Mutating a nanobody against a Parcubacteria protein

The target was a trigger factor C-terminal domain-containing protein from the Parcubacteria group.

Target sequence: MAEFKIEEPKFNPQQIEEISQRAQELIGNTVESPQKREVLKEVIREKIQTAYLPKVNPQQQEEEIPAKFSQIKNLPEEKKVDALVKIAIQDSIADAVKNAQKLGPYYIDALHDALVDEFLNILIQQKKI

Starting nanobody, numbered sequentially along its chain: QVQLVESGGGLVQPGGSLRLSCAASGFTSSISLMGWYRQAPGKQRELVARFLLFFFANYADSVKGRFTISGDNAKNTVYLQMNSLKPEDTAVYYCNADSLVSPDSDEYYDYWGQGTQVTVSS

Backbone model:
């Protein structure tokens, strides 16, 4: 049964295509049939790693405040990951990671775990994995 | 003014079904997370199901396979279909709506309904 019958949510289409192409490369380059979820774990890890690269200037780290950070910081703890996922899906994983870095390492791990499931659902729905 | 109105609660026998509705009014288009929580007497309120961006559904382990959250974004309404109900599901069920983050506003919206009673008893 369709649980959601209205307009498609707004997704970043360039990001979806990048993730899909990378996932297909990993699937197509293996002689075994890897689990789709495990492939996506690696793809999301790569995207997060790229956005999480340490800055060489400590001053830049302290002065850089992501645009939506104050809104996220003021959310109840149990909803902060939901907000990060919303940013990742609608804007970019890089924007979500910048916010998660300021919140702390727990939120990087929580974001990774959530995005694997969420992007898997998107790719399956769009028949791109 | 923003309002969340739950409906569909009631008394049902074990194994029965109920469908809860939560209609939101007075909102702008900024609501990103809607969900159902429940609170049994003497217990803390717990998450039952959440619906992020009217697309991503997640469930408490105790209701997976039995409960289904869905929505109608055009009507700003979410539903909770509850099947195979057990006495342990007896609680007041609350709807929650949350804006999370907004590109155009610093305002944060976290709203709760008044609750609807679900009682599962022979």
């Amino acid at each position: 049964m369709a649980e959601f019958k209205i307009e498609e949510p707004k997704f970043n289409p360039q990001q979806i295509e990048e993730i899909s192409q990378r996932a297909q490369e990993l699937i197509g380059n293996t002689v075994e049939s890897p689990q789709k979820r495990e492939v996506l774990k690696e793809v999301i890890r790569e995207k997060i790693q790229t956005a999480y690269l340490p800055k060489v200037n400590p001053q830049q780290q302290e002065e850089e405040i992501p645009a939506k950070f104050s809104q996220i910081k003021n959310l109840p703890e149990e909803k902060k990951v939901d907000a990060l996922v919303k940013i990742a899906i609608q804007d970019s994983i890089a924007d979500a990671v910048k916010n998660a870095q300021k919140l702390g390492p727990y939120y990087i791990d929580a974001l990774h775990d959530a995005l694997v499931d969420e992007f898997l659902n998107i790719l399956i729905q769009q028949k791109k994995i | 003014q923003v309002q969340l109105v739950e409906s569909g609660g009631g008394l049902v026998q074990p194994g029965g079904s109920l469908r809860l509705s939560c209609a939101a009014s007075g909102f702008t288009s900024s609501i990103s997370l809607m969900g159902w929580y429940r609170q049994a007497p003497g217990k803390q309120r717990e998450l039952v199901a959440r619906f992020l961006l009217f697309f991503f559904a997640n469930y408490a382990d105790s209701v997976k396979g039995r409960f289904t959250i869905s929505g109608d974004n055009a009507k700003n309404t979410v539903y909770l279909q509850m099947n195979s109900l057990k006495p342990e599901d007896t609680a007041v069920y609350y709807c929650n709506a949350d804006s999370l983050v907004s590109p155009d506003s610093d305002e944060y919206y976290d709203y709760w309904g008044q609750g609807t009673q679900v009682t599962v008893s022979s």

All structures and binding outcomes here were computed predictions, not laboratory measurements.

The first candidate made three binder mutations: L52D and A57M in CDR2, and N96D in CDR3. L52 had rested against target V85, A57 had no stable partner, and N96 had hydrogen-bonded to target K79. With these introduced, predicted affinity fell sharply, and the starting design remained the baseline. No reliable bound arrangement emerged. Burying a charge beside a nonpolar valine was a plausible cause, though L52D was not tested alone.

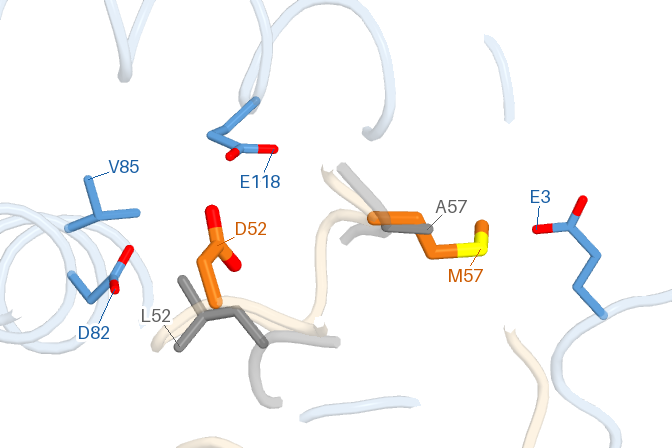
L52D and A57M overlaid on the earlier pose near target D82 and V85, with old side chains gray, new ones orange and target residues blue. In every panel, a dashed line is a polar contact in that particular model; only those that persist from model to model count as bonds in the text.

Next came L33I in CDR1, with L53I and N58T in CDR2. L33 had touched target K79 and D82, L53 had met target K86, I89 and Q90, and N58 had grazed target E118. The prediction was weaker binding, so the baseline stood. I33 kept only target D82, I53 traded target I89 for E7, and binder F55 lost target I122. Isoleucine branches closer to the backbone than leucine, which may have disturbed the fit.

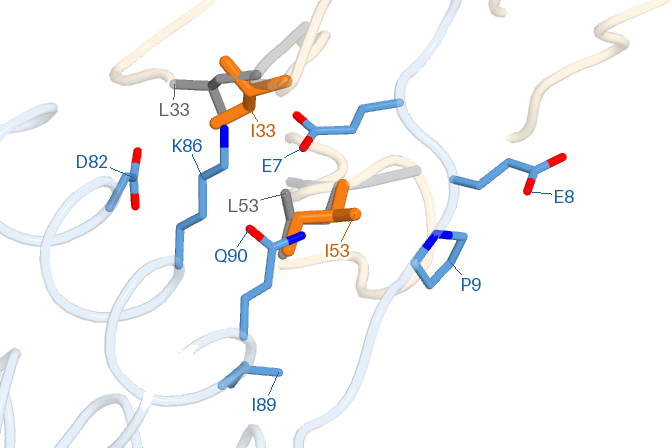
L53I and L33I with target E7, D82, K86, I89 and Q90.

N58R alone then replaced the asparagine that grazed target E118. This was likely a better binder, and it became the baseline. R58 only brushed target A114 and E118, while binder I31 and S32 gained hydrogen bonds to target E7. A positive charge probably suited this acidic patch, although its direct contacts explained little.

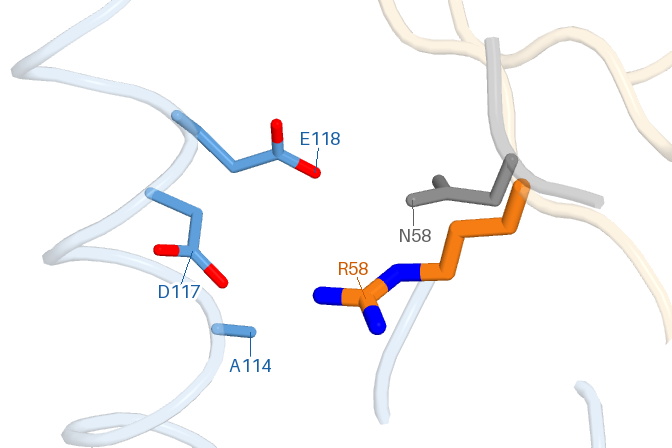
N58R with target A114, D117 and E118.

The following candidate combined F54R and F55Y in CDR2 with V101L in CDR3. F54 had touched target I6; F55, target N121, I122 and Q125; and V101, target Q71, I72 and K86. In silico it looked like a wash and was not kept. R54 formed a salt bridge with target E8, Y55 hydrogen-bonded to target Q125, and L101 reached target A83 and I87. The new contacts brought no clear net gain, perhaps because polar groups pay to shed water.

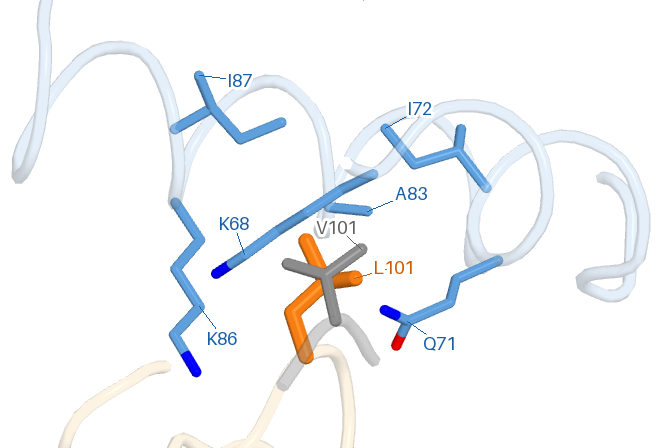
V101L with target K68, Q71, I72, A83, K86 and I87.

L52Y, F54V and F55Y together altered CDR2, where L52 had lain against target D82 and V85, F54 against target I6, and F55 against the target helix bearing I122. The variant was predicted to associate far less readily and was dropped. Y52 kept only target V85, V54 added target P9, and Y55 left the helix for target P9 and F11. Binder F56 also lost target I89. A bulky ring at position 52 may have displaced the loop.

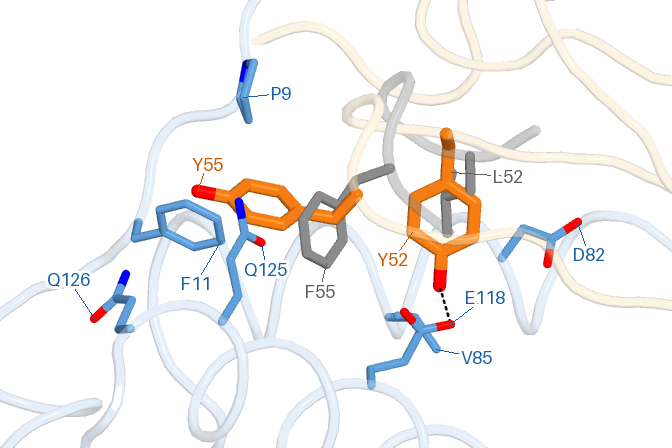
F55Y and L52Y with target P9, F11, D82, V85 and Q125.

Another candidate carried S30N, F55I and S99D, one in each CDR. S30 had touched target E7, F55 had met target N121, I122 and Q125, and S99 had skimmed target K86. For modelled binding the set was detrimental, leaving the baseline unchanged. N30 retained its partner and D99 gained a backbone hydrogen bond to target K86, but I55 touched only target P9 and F11. Isoleucine probably lacked the ring's reach toward the helix.

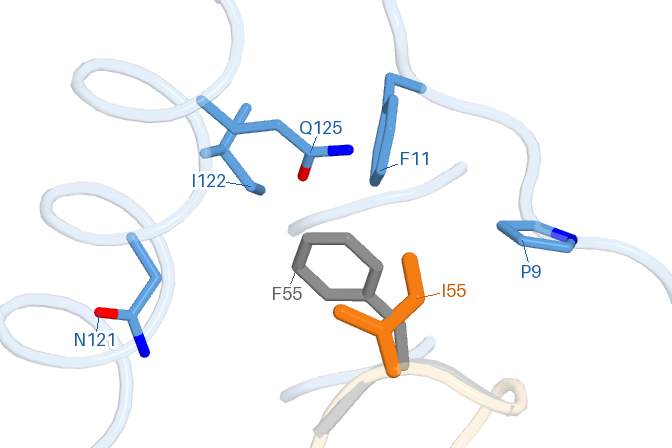
F55I with target P9, F11, N121, I122 and Q125.

R58K was then joined by L100V and S102G in CDR3. R58 had brushed target A114 and E118, L100 had nestled among target L75, K79, D82 and A83, and the S102 backbone had hydrogen-bonded to target Q71. Computed affinity dropped steeply, and the mutations were discarded. With no dependable pose, the cause was uncertain: valine may have been too short, or glycine may have loosened the loop.

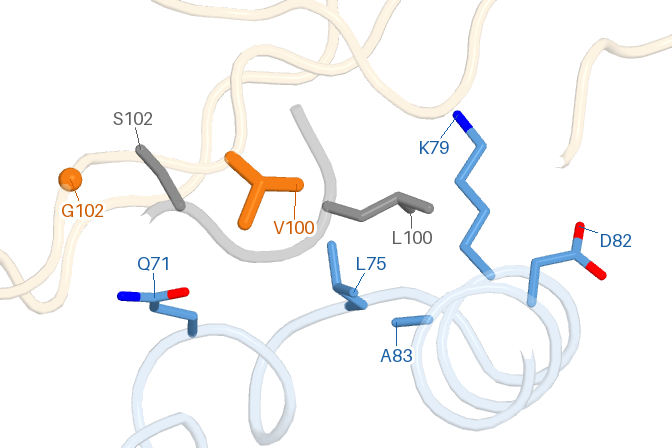
L100V and S102G with target Q71, L75, K79, D82 and A83.

D106Q removed a charge from a CDR3 residue in marginal contact with target Q71. On this prediction, binding would be about the same, so D106 stayed. Q106 found no lasting partner, suggesting that the position contributed little.

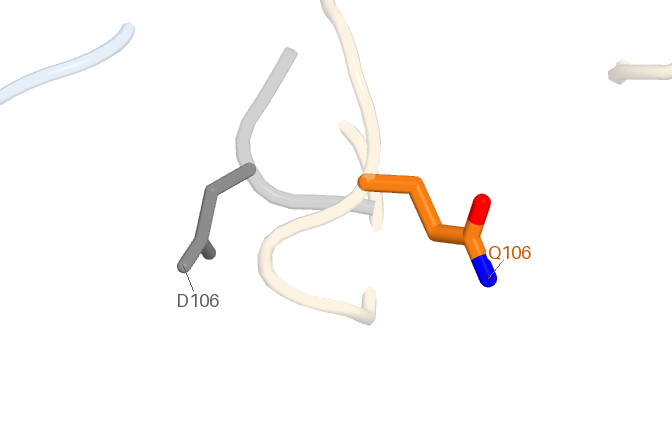
D106Q, with the old binder overlaid on the new pose and no target residue near enough to draw.

G26R, F55Y and Y108R came next, spanning all three CDRs. G26 had grazed target F4, F55 had rested on target N121, I122 and Q125, and Y108 had touched target L75 and P76. This was predicted to be a better binder and became the baseline. Y55 bridged target P9, F11 and I122 and hydrogen-bonded to target Q125. R26 remained peripheral, while R108 kept its predecessor's contacts despite nearing the like-charged target K79. The tyrosine hydroxyl may have helped, but earlier candidates containing F55Y had not improved, so any benefit seemed to depend on its companions.

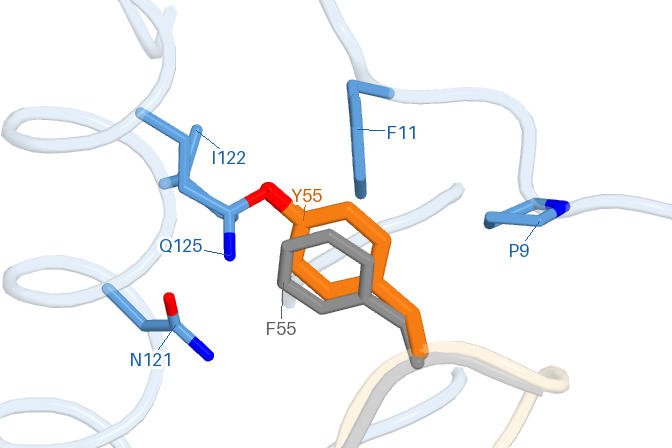
F55Y with target P9, F11, N121, I122 and Q125.

On that baseline came T28I in CDR1, F54N in CDR2 and D110E in CDR3. The old residues had respectively touched target F4, touched target I6 and formed a salt bridge with target K79. In silico this looked like an upgrade, and all three were carried forward. N54 and E110 kept the same partners, while I28 only skimmed target F4. These contacts did not explain the gain.

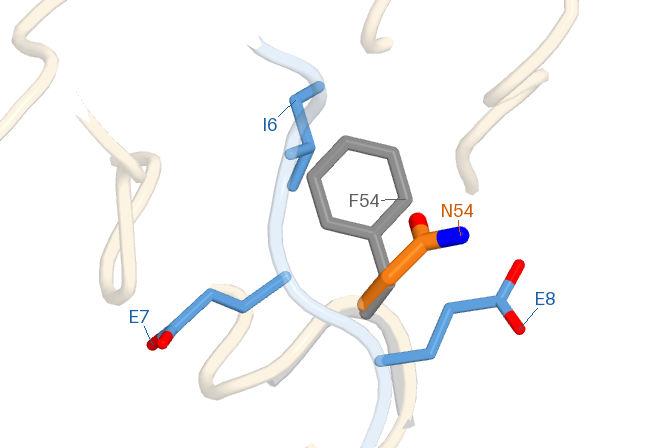
F54N with target I6, E7 and E8.

The next candidate combined R26G, F56T and R58I. R26 now had no stable partner, F56 in CDR2 had sat among target I89, E118 and I122, and R58 had brushed target A114 and E118. The variant was expected to associate much less readily and was set aside. It could not be placed reliably. Losing a ring between two target isoleucines, or a positive charge near acidic residues, could each have contributed.

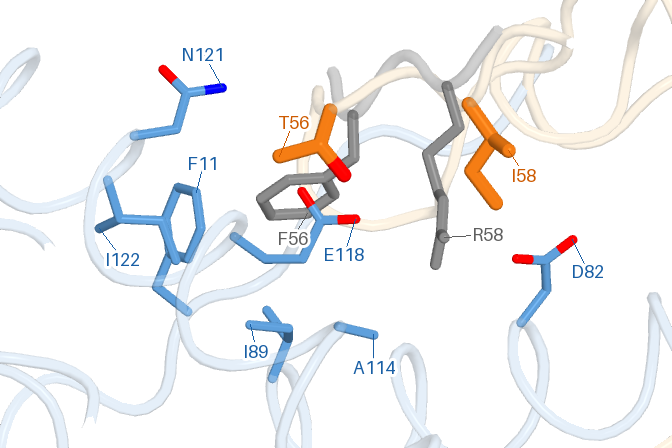
F56T and R58I overlaid on the earlier pose near target I89, A114, E118 and I122.

R26S, L33R and D106Y followed. R26 had lacked a steady contact, L33 had leaned on target K79, and D106 had grazed target K68 and Q71. For predicted binding these were strongly detrimental, and the baseline held. No trustworthy complex emerged. Arginine at 33 might have repelled target K79, although crowding by the new tyrosine was also possible.

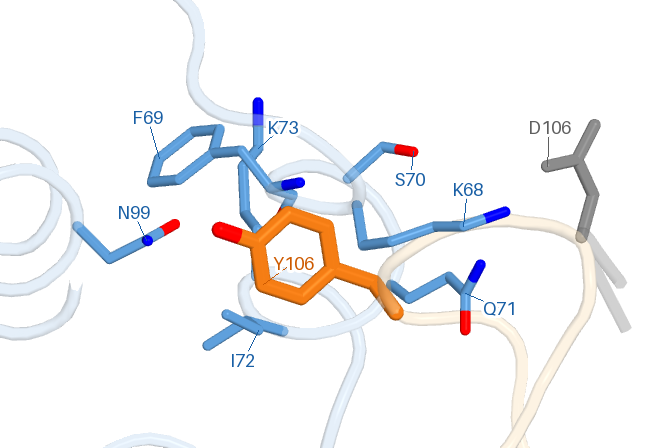
D106Y overlaid on the earlier pose near target K68, Q71 and I72.

D106S alone shortened that same aspartate near target K68 and Q71. With it introduced, computed affinity held about steady, and it was not adopted. S106 made no persistent contact, again suggesting that this charge was dispensable.

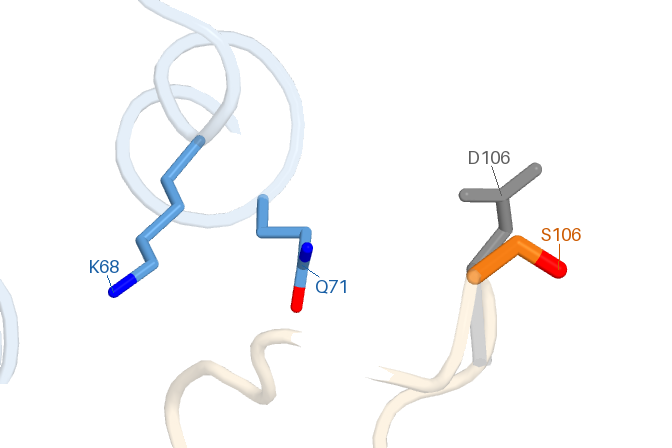
D106S with target K68 and Q71.

F27Y in CDR1 was tried with L53K and Y55Q. F27 had touched target F4 and paired with its backbone, L53 had met target E7, P9, K86 and Q90, and Y55 had spanned target P9, F11, I122 and Q125. The prediction was much weaker binding, so none was kept. Y27 shifted to target E3, K53 retained target P9 and hydrogen-bonded to target Q90, and Q55 kept only the hydrogen bond to target Q125. Polar contacts apparently could not replace the lost packing, though the shifted backbone pairing may also have mattered.

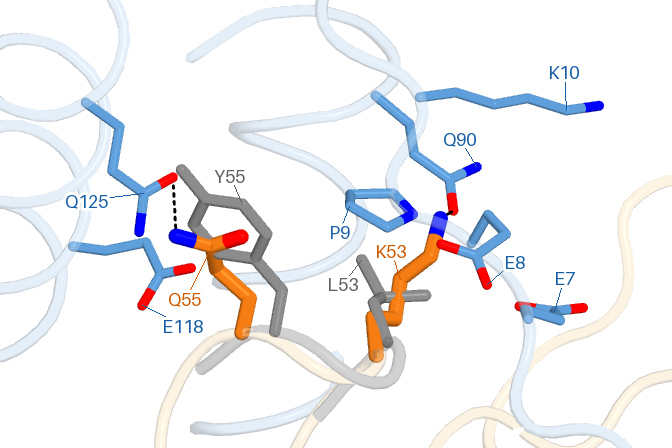
L53K and Y55Q with target E7, P9, Q90 and Q125.

L100Y alone enlarged the CDR3 leucine lying against target L75, K79 and D82. This was likely a far poorer binder and was rejected. No convincing pose was found. Together with the candidate containing L100V, it suggested a snug site suited to leucine's size and shape.

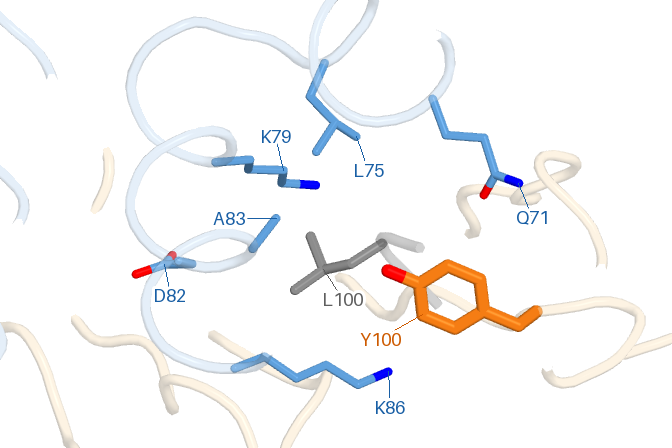
L100Y overlaid on the earlier pose near target L75, K79, D82 and A83.

The best design carried G26R, T28I, F54N, F55Y, N58R, Y108R and D110E. It had a confidently modelled interface and was predicted to bind far better than the starting nanobody.

Its sequence: QVQLVESGGGLVQPGGSLRLSCAASRFISSISLMGWYRQAPGKQRELVARFLLNYFARYADSVKGRFTISGDNAKNTVYLQMNSLKPEDTAVYYCNADSLVSPDSDERYEYWGQGTQVTVSS

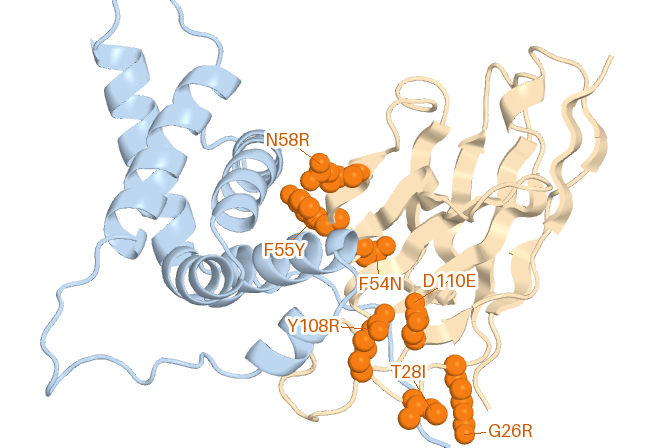
The final complex, with the target pale blue, the binder pale orange and side chains differing from the start as orange spheres.

The predictions favored a hydrophobic core on the binder: leucines at 33, 52, 53 and 100 against the target helix running through K79 and Q90, and aromatic rings at 55 and 56 reaching target I122. Around it they favored complementary charges, with binder R50 meeting target D82 and E118, binder D98 and E110 meeting target K79, and an arginine at 58, the only mutation that helped when tested alone. Backbone hydrogen bonds tied binder F27 and I31 to target F4 and E7, and CDR3 to target K68, Q71 and K86.

Binder positions 54 and 106 appeared to tolerate polar replacements. The predictions argued against tyrosine at 100 and, less certainly because those mutations came in groups, against charging or reshaping the core leucines or removing either aromatic ring.